Designing a nanobody against an Rrf2 family transcriptional regulator

The target is an Rrf2 family transcriptional regulator from Planctomycetota, possibly one domain of a longer protein. Rrf2 proteins are winged-helix regulators that bind DNA. The binder is a nanobody, a single antibody domain with three variable loops, CDR1 to CDR3. Both chains are numbered sequentially as shown.

Target sequence: MLVSARVHYASIALAELARCQSNVAPVAVREITAKHDIPGPFLVQILQALRSAGWVQSIRGSQGGYRLIADPAELTLLEIADAIGCAETSCGKENGPDQKTLLERELQGTWDRASDAWRRVLGGITLAEIVERASADDGTMFYI
Starting design: EVQLVESGGGLVQAGGSLRLSCVASGISSNMKNNAWYRQPPGNERDWVATIGKRRILYADSVKGRFTVSRDNAKNTLYLQMNSLEPEDTATYYCWDFRRRIWGQGTLVTVSS

In silico complex, binder last:
């Protein structure tokens, strides 16, 4: 599995904000946890990370919650994975600049090809596409 | 590599209008998902407006008074500010959601 739970739930939260986007009311945390069975404390942590990434705005008060301020038609799953997943995996280099054995170079080459394929797939899928495909299953058809 | 440069700030009387510009330059600098933020003196940056491919959004405090637009041929983002109030006094910043970069800012001062 190449997608962490953190990235998975972050994508769900963003998708819900994109679906429920209204200039009148932000989306409360409990609305998201009720729909998707996400642990509340985990979702709060994720929403804070999404705010730090600049994609969501938190709104205080009794009618508060979160609102997506980026356009989901221009936000890819790769961008979400890079911003959110890197925080969990420590995006620093794992290997130093030292020389590698021939075996290590061959394995790294294989891992790099797998990573490139993964990045190509996620970079070609927008948040808006996911939301629209999910809405089409409810009998509502909408293309980007 | 990509740079955002804001311009058009200045001093204006309350009730007046001002138009800000943000020009993106550099390789692969196309503007597709962008926002205006502002930072009032002594405060944090606040989101003002977003313009993307299919959506334009405004903060409640500026809705109806500010209009964001984009000229793709000039790679330029605009913020038209009407009915300005002293509370609109701030440094205004251009933001690129994809590249996560800021412009340098342009100061707007609204006098009463």
């Amino acid at each position: 599995m190449l997608v962490s739970a953190r990235v998975h739930y972050a994508s769900i939260a963003l998708a819900e904000l994109a679906r429920c986007q209204s200039n009148v009311a932000p989306v409360a945390v409990r609305e998201i946890t009720a729909k998707h069975d996400i642990p509340g404390p985990f979702l709060v942590q994720i929403l804070q990370a999404l705010r730090s990434a600049g994609w969501v705005q938190s709104i205080r008060g009794s009618q508060g919650g979160y609102r997506l301020i980026a356009d989901p038609a221009e936000l890819t799953l790769l961008e979400i994975a890079d911003a959110i997943g890197c925080a969990e995996t420590s995006c620093g280099k794992e290997n130093g600049p030292d020389q590698k054995t021939l075996l290590e170079r061959e394995l790294q080459g294989t891992w790099d090809r797998a990573s490139d394929a993964w990045r190509r797939v996620l970079g070609g899928i927008t948040l808006a596409e996911i939301v629209e495909r999910a809405s089409a299953d409810d009998g509502t058809m909408f293309y980007i | 590599e990509v740079q955002l440069v804001e311009s058009g700030g200045g001093l204006v009387q309350a009730g007046g209008s001002l138009r800000l510009s943000c020009v993106a330059s550099g390789i692969s600098s196309n503007m597709k998902n962008n926002a205006w933020y502002r930072q009032p003196p002594g405060n944090e940056r606040d989101w003002v407006a977003t313009i993307g491919k299919r959506r334009i959004l405004y903060a409640d405090s500026v809705k109806g008074r500010f209009t964001v637009s984009r000229d793709n041929a000039k790679n330029t983002l605009y913020l038209q500010m009407n009915s300005l109030e002293p509370e609109d006094t701030a440094t205004y910043y251009c933001w690129d959601f994809r590249r996560r970069i800021w412009g340098q800012g342009t100061l707007v001062t609204v006098s009463s």

The structures are predictions, and the verdicts on binding are computed from them; nothing here has been measured.

How does the starting design sit? In the model, its CDR2 lies along a target loop. Thr50's side chain hydrogen-bonds to the backbone of the target's Ile69, the backbones of Lys53, Arg54 and Arg55 bond to the target's Asp71, and Arg55 also reaches Gln21. Arg54 forms a salt bridge with target Glu132. From CDR1, Asn33 bonds to the backbone of Asp71, while Lys32 lies against Glu74. From CDR3, Phe97 covers Gly54, Ile69 and Ala70, and Arg100 touches Ala53. Framework Trp47 rests on Gln57 and Ile69.

Each trial alters the template, the best-ranked design so far, and a variant replaces it only if it ranks higher.

1. Problem: What happens when two CDR2 residues change together, G52A/R55K? Solution: The pair is predicted to bind much more weakly, so the template stays. Gly52 had only grazed the target's Asp71, whereas Arg55 held Gln21 and bonded to Asp71 through its backbone. The variant cannot be placed reliably, so its new contacts are unknown. Added bulk at 52 may be the trouble, but the pair does not separate the two mutations.

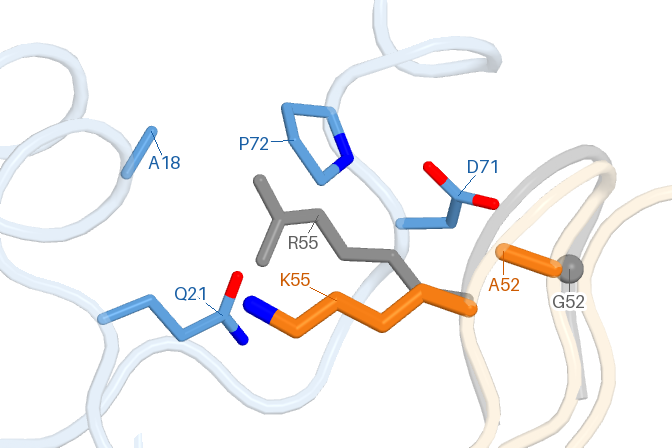
G52A/R55K near target residues Gln21 and Asp71, laid onto the earlier pose; old side chains gray, new ones orange, target residues blue. Throughout, dashed lines are the polar contacts of just the one model drawn; a bond that most other predictions lack is treated as absent in the text.

2. Problem: Arg54, also in CDR2, carries a positive charge. What if it becomes negative, R54D? Solution: The modelled interface improves, and R54D becomes the template. Arg54 had a backbone bond to the target's Asp71, packing on Ala73 and the salt bridge with Glu132. Asp54 keeps only a slight touch on Asp71. Elsewhere, the binder's Asn33 gains a side-chain bond to the backbone of target Glu74, which may help, though the contacts do not fully explain the gain.

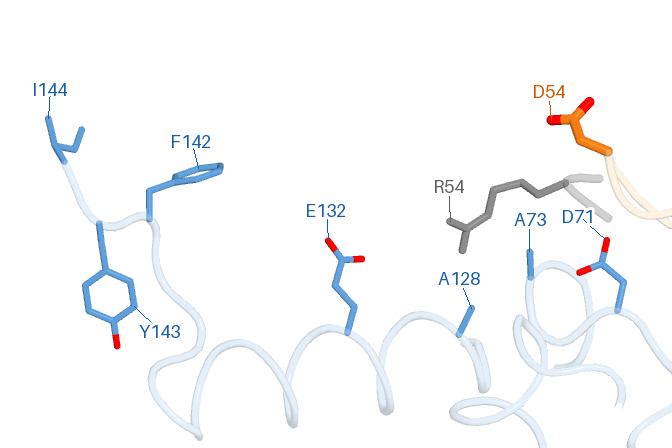
R54D, with target residues Asp71, Ala73 and Glu132 among those drawn.

3. Problem: Can Gly52 in CDR2 take a polar side chain, G52N, with nothing else changed? Solution: It is predicted to bind far more weakly, and the template is unchanged. The glycine made only marginal contact with the target's Asp71, so little direct contact was at stake. The model finds no dependable position for the variant. Glycine has no side chain, and the likeliest reading is that this spot has little room for one.

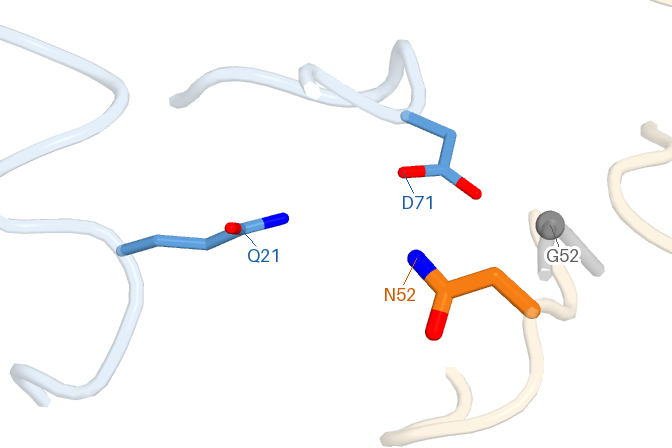
G52N, with target residues Gln21 and Asp71.

4. Problem: What do two ring-bearing side chains do in CDR2, T50W/R55H? Solution: The modelled interface deteriorates badly, and the mutations are dropped. Thr50 had packed on the target's Ile69 and bonded to its backbone; Arg55 had reached Gln21 and the backbone of Leu68. No trustworthy pose emerges for the variant. Tryptophan is much larger than threonine and may not fit, but the share owed to R55H is unknown.

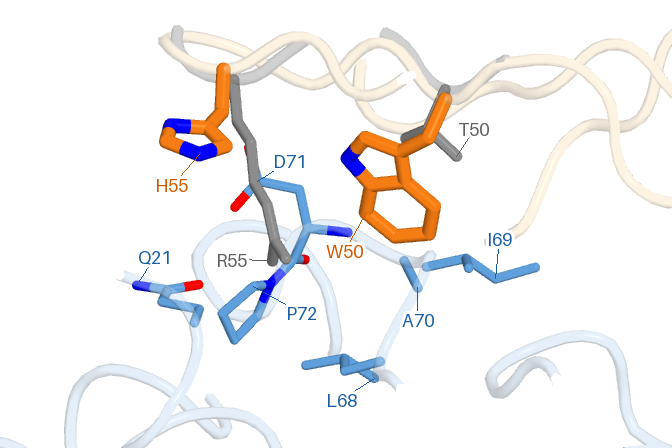
T50W/R55H near target residues Gln21, Leu68 and Ile69, laid onto the earlier pose.

5. Problem: K32R in CDR1 keeps its charge, while F97D in CDR3 trades an aromatic ring for an acid. How does the pair fare? Solution: It is predicted to bind much more weakly, and the template holds. Phe97 had packed on the target's Gly54, Trp55, Ile69 and Ala70, with a backbone bond to Trp55; Lys32 had rested on Glu74. The variant's placement is too uncertain to read. A charged aspartate probably suits that largely nonpolar patch poorly, though K32R is not cleared of blame.

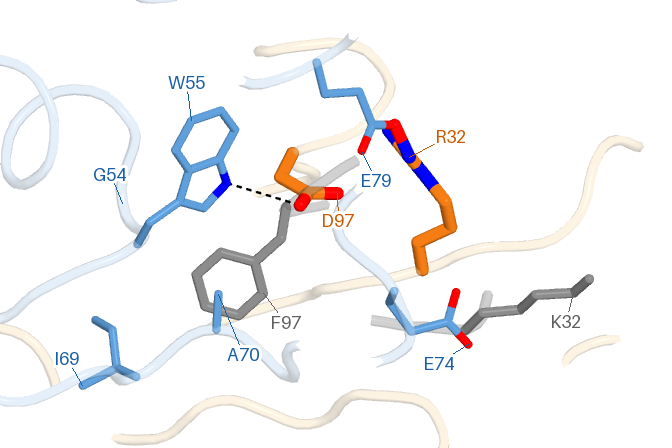
K32R/F97D, with target residues Trp55, Ile69, Ala70 and Glu74 among those drawn.

6. Problem: Is a greasy side chain enough at CDR3 position 97, or does the ring matter? The mutation is F97L alone. Solution: The variant is predicted to bind far more weakly and is not kept. Phe97 had spanned the target's Gly54, Trp55, Ile69 and Ala70. With leucine, the model no longer settles on a confident arrangement. Leucine is nonpolar too, so the loss suggests that the size or aromaticity of phenylalanine counts here.

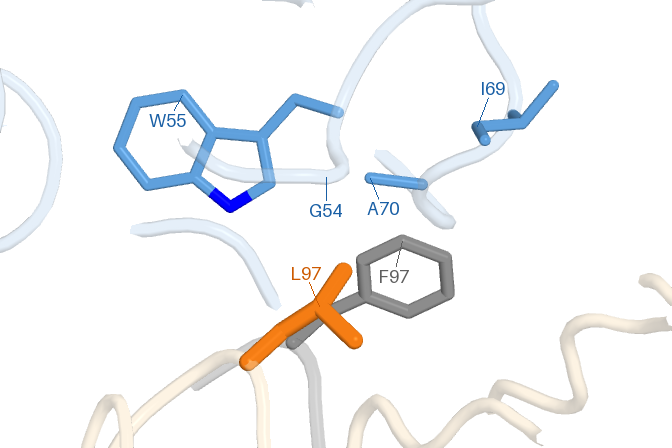
F97L, with target residues Gly54, Trp55, Ile69 and Ala70.

7. Problem: What does one extra carbon do in CDR1, N33Q? Solution: The modelled interface improves, and N33Q joins the template. Asn33 had bonded to the backbones of the target's Asp71 and Glu74. Gln33 keeps the Asp71 bond, loses the other and adds packing on Ala70, which its greater length may allow. There are costs: the binder's Lys32 leaves Glu74, and Phe97 leaves Gly54 and Ile69. In return, Leu57 now packs on Gln21 and Asp54 on Ala73.

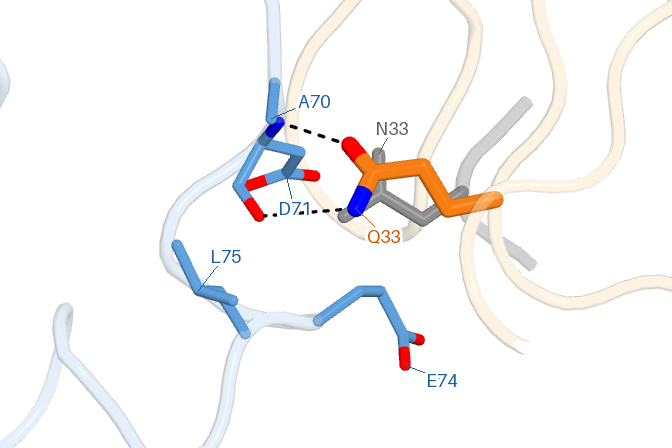
N33Q, with target residues Ala70, Asp71 and Glu74 among those drawn.

8. Problem: In the current template, Arg100 of CDR3 has no steady contact with the target. Is it free to become small, R100S? Solution: No: the variant is predicted to bind far more weakly, and the arginine stays. Ser100 makes no steady contact either, so the listed contacts do not explain the drop. The serine removes both length and positive charge, and either loss could matter.

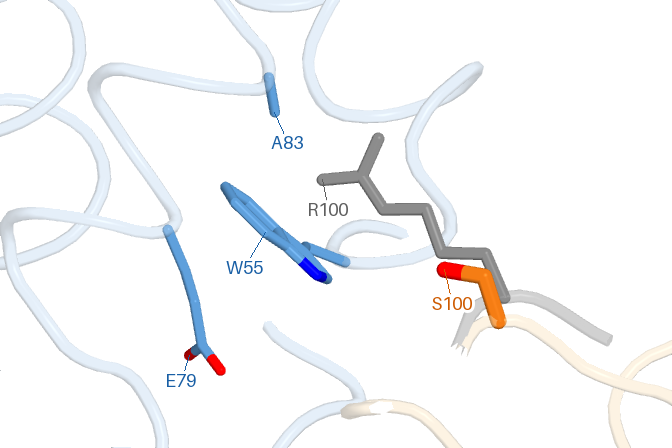
R100S, with target residues Trp55, Glu79 and Ala83.

9. Problem: Serine keeps threonine's hydroxyl but lacks its methyl group. Does CDR2 tolerate T50S? Solution: The modelled interface deteriorates greatly, so Thr50 remains. Ser50 still bonds to the backbone of the target's Ile69 but no longer packs on that residue, which suggests that the methyl group matters. Around it, Lys53 loses Ala73 and Leu57 loses Gln21, while Arg55 gains a bond to the backbone of Leu68 and Phe97 regains Gly54.

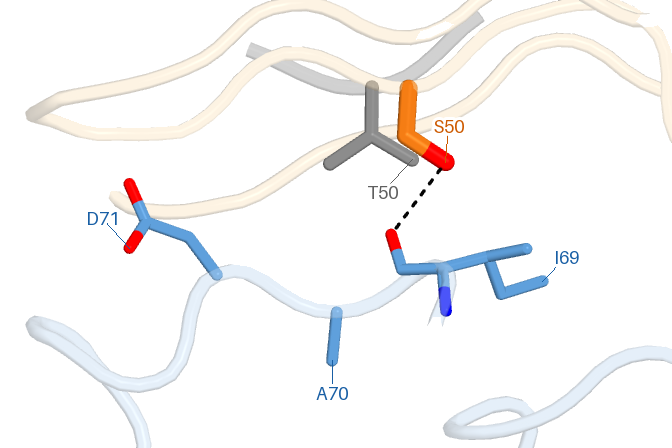
T50S, with target residues Ile69, Ala70 and Asp71.

10. Problem: If serine is too small at CDR3 position 100, would a bulky aromatic serve, R100F? Solution: It is predicted to bind much more weakly, and the template is kept. Arg100 had no lasting contact to lose, and the variant's own position is unresolved, so contacts again give no explanation. Phenylalanine fills space but has no charge, so the arginine's charge may be what is missed.

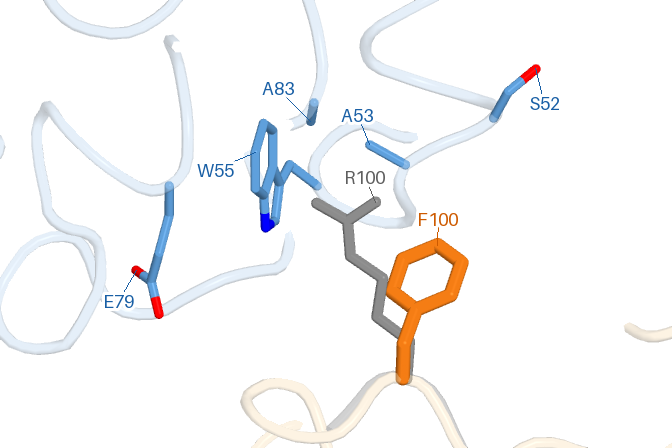
R100F near target residues Ala53, Trp55 and Glu79, laid onto the earlier pose.

11. Problem: What if CDR2 gains two positive charges, D54R/L57K, the first restoring the starting residue? Solution: The modelled interface deteriorates sharply, and neither mutation is carried forward. Asp54 had a backbone bond to the target's Asp71 and packed on Ala73; Leu57 had packed on Gln21, Ile69 and Ala70. Where the variant would sit is unclear. Lysine is a doubtful substitute for leucine's nonpolar packing, but the pair leaves the blame undivided.

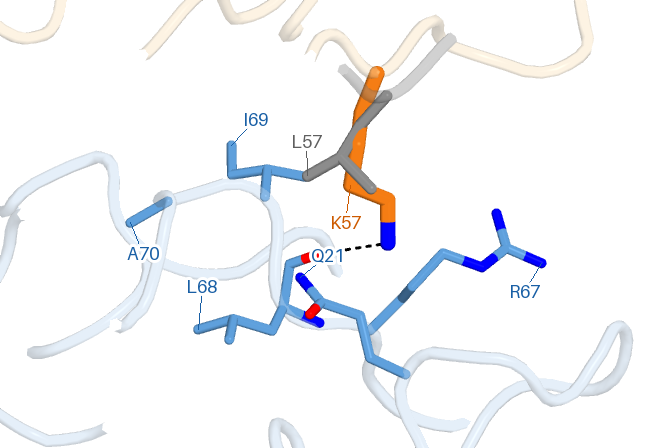
L57K, from the D54R/L57K pair, with target residues Gln21, Ile69 and Ala70 among those drawn.

12. Problem: Two CDR2 positions trade one basic residue for another, K53R/R55K. Does it matter which is where? Solution: The pair is predicted to bind more tightly and becomes part of the template. Arg53 repeats the contacts of Lys53: a backbone bond to the target's Asp71 and packing on Ala73 and Glu74. Lys55 keeps its bonds to Gln21 and Asp71 but gives up packing on Pro72. Those contacts do not account for the gain, and neither mutation can claim it alone.

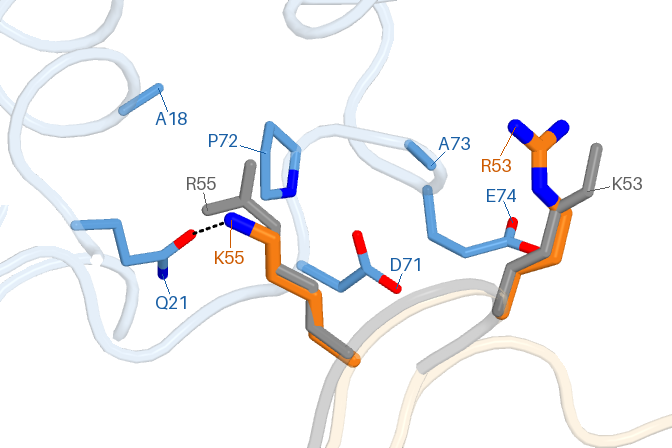
K53R/R55K, with target residues Gln21, Asp71, Ala73 and Glu74 among those drawn.

13. Problem: What follows from a long charged side chain at CDR2 position 52 and a short neutral one at 55, G52R/K55N? Solution: The variant is predicted to bind far more weakly, leaving the template as it was. Gly52 had brushed the target's Asp71 and Glu74, and Lys55 had bonded to Gln21 and Asp71. No firm pose replaces them. Bulk at 52 is again a plausible cause, although losing Lys55 may contribute.

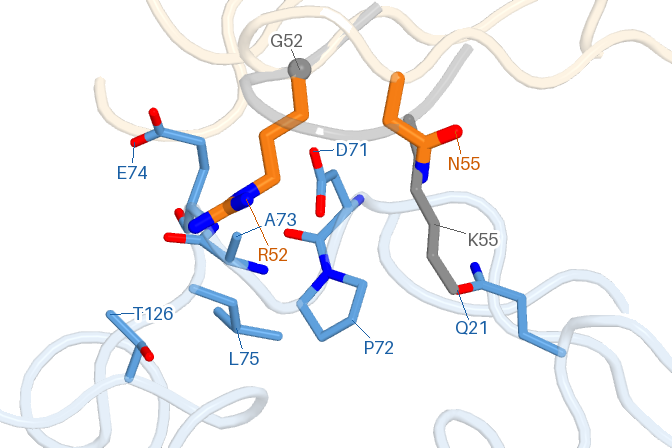
G52R/K55N near target residues Gln21, Asp71 and Glu74, laid onto the earlier pose.

14. Problem: Ser28 lies in CDR1, away from the target. Does a negative charge there, S28D, register? Solution: Hardly: predicted binding is about the same, and the template keeps its serine. Neither Ser28 nor Asp28 makes steady contact with the target, which fits the lack of effect.

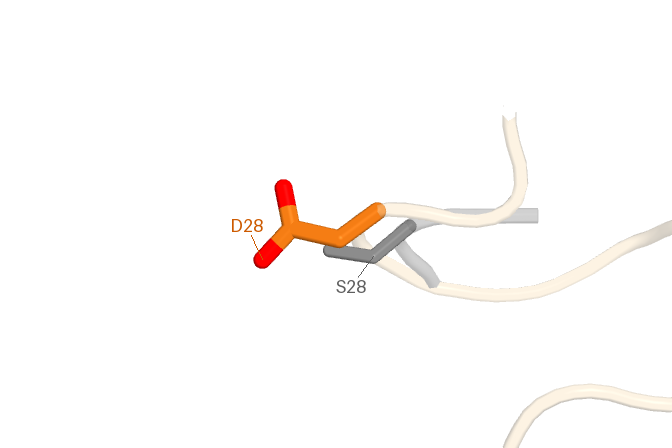
S28D, with no target residue close enough to be drawn.

15. Problem: The template has changed since F97L was first tried in CDR3. Does the same mutation now behave differently? Solution: It is still predicted to bind more weakly, though the drop is less severe, and Phe97 stays. Phe97 packs on the target's Trp55 and Ala70; Leu97 keeps only Ala70. The binder's Arg100, which in this template bonds to the backbone of Ala53 and packs on it, loses both contacts. The smaller, non-aromatic side chain probably covers Trp55 less well.

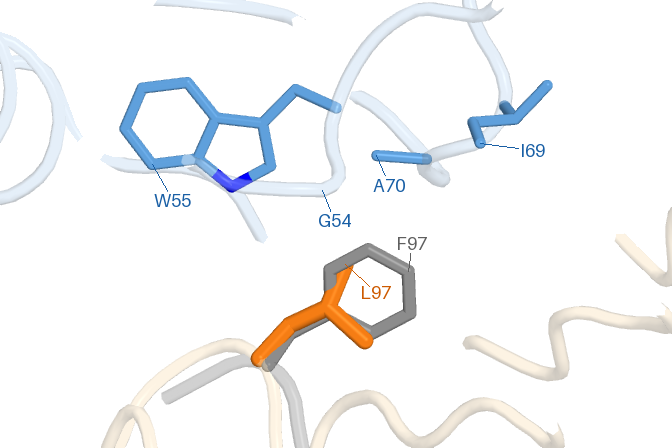
F97L in the later template, with target residues Gly54, Trp55, Ile69 and Ala70.

The best design overall carries N33Q/K53R/R54D/R55K. It ranks far above the starting design, with moderate confidence in its predicted interface.

Final design: EVQLVESGGGLVQAGGSLRLSCVASGISSNMKQNAWYRQPPGNERDWVATIGRDKILYADSVKGRFTVSRDNAKNTLYLQMNSLEPEDTATYYCWDFRRRIWGQGTLVTVSS

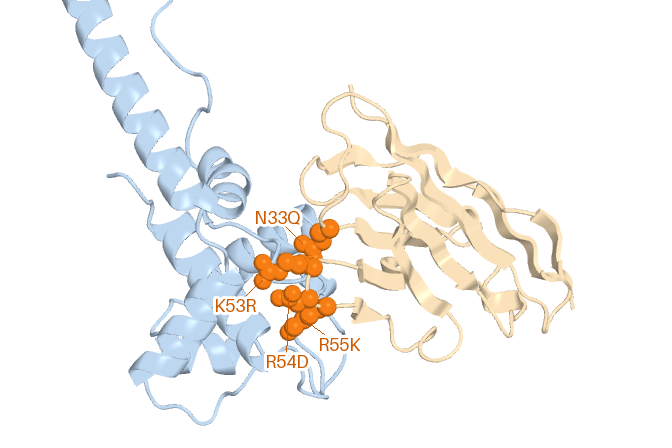
The whole final complex, target pale blue and binder pale orange, with the side chains that differ from the start as orange spheres.

What does this target want from a binder? The predictions favor a CDR2 that follows the loop from Ile69 to Glu74. Position 50 favors threonine, small enough to fit yet able both to bond and to pack; serine alone fails, as does tryptophan in a pair. Position 52 favors glycine: asparagine fails alone, and alanine and arginine fail in pairs. Arg53 with Lys55 is preferred to the reverse order, but only as a pair. Asp54 is preferred to arginine despite lying near the target's Asp71, a result that simple charge matching would not predict. Leu57 offers nonpolar packing, and lysine there is suspect but untested alone.

In CDR1, position 33 favors glutamine, long enough to touch Ala70 while bonding to the backbone of Asp71. In CDR3, position 97 favors phenylalanine against Trp55 and Ala70; leucine is weaker in both templates. Position 100 favors arginine over serine or phenylalanine, though its contacts explain this only in part. The final model also shows salt bridges from the binder's Asp60 to target Arg67, and from Arg98 to Glu74 and Glu79. No trial tests them, but they seem sensible to keep. Above all, the predictions advise against bulk at 52 and against shrinking the side chain at 97.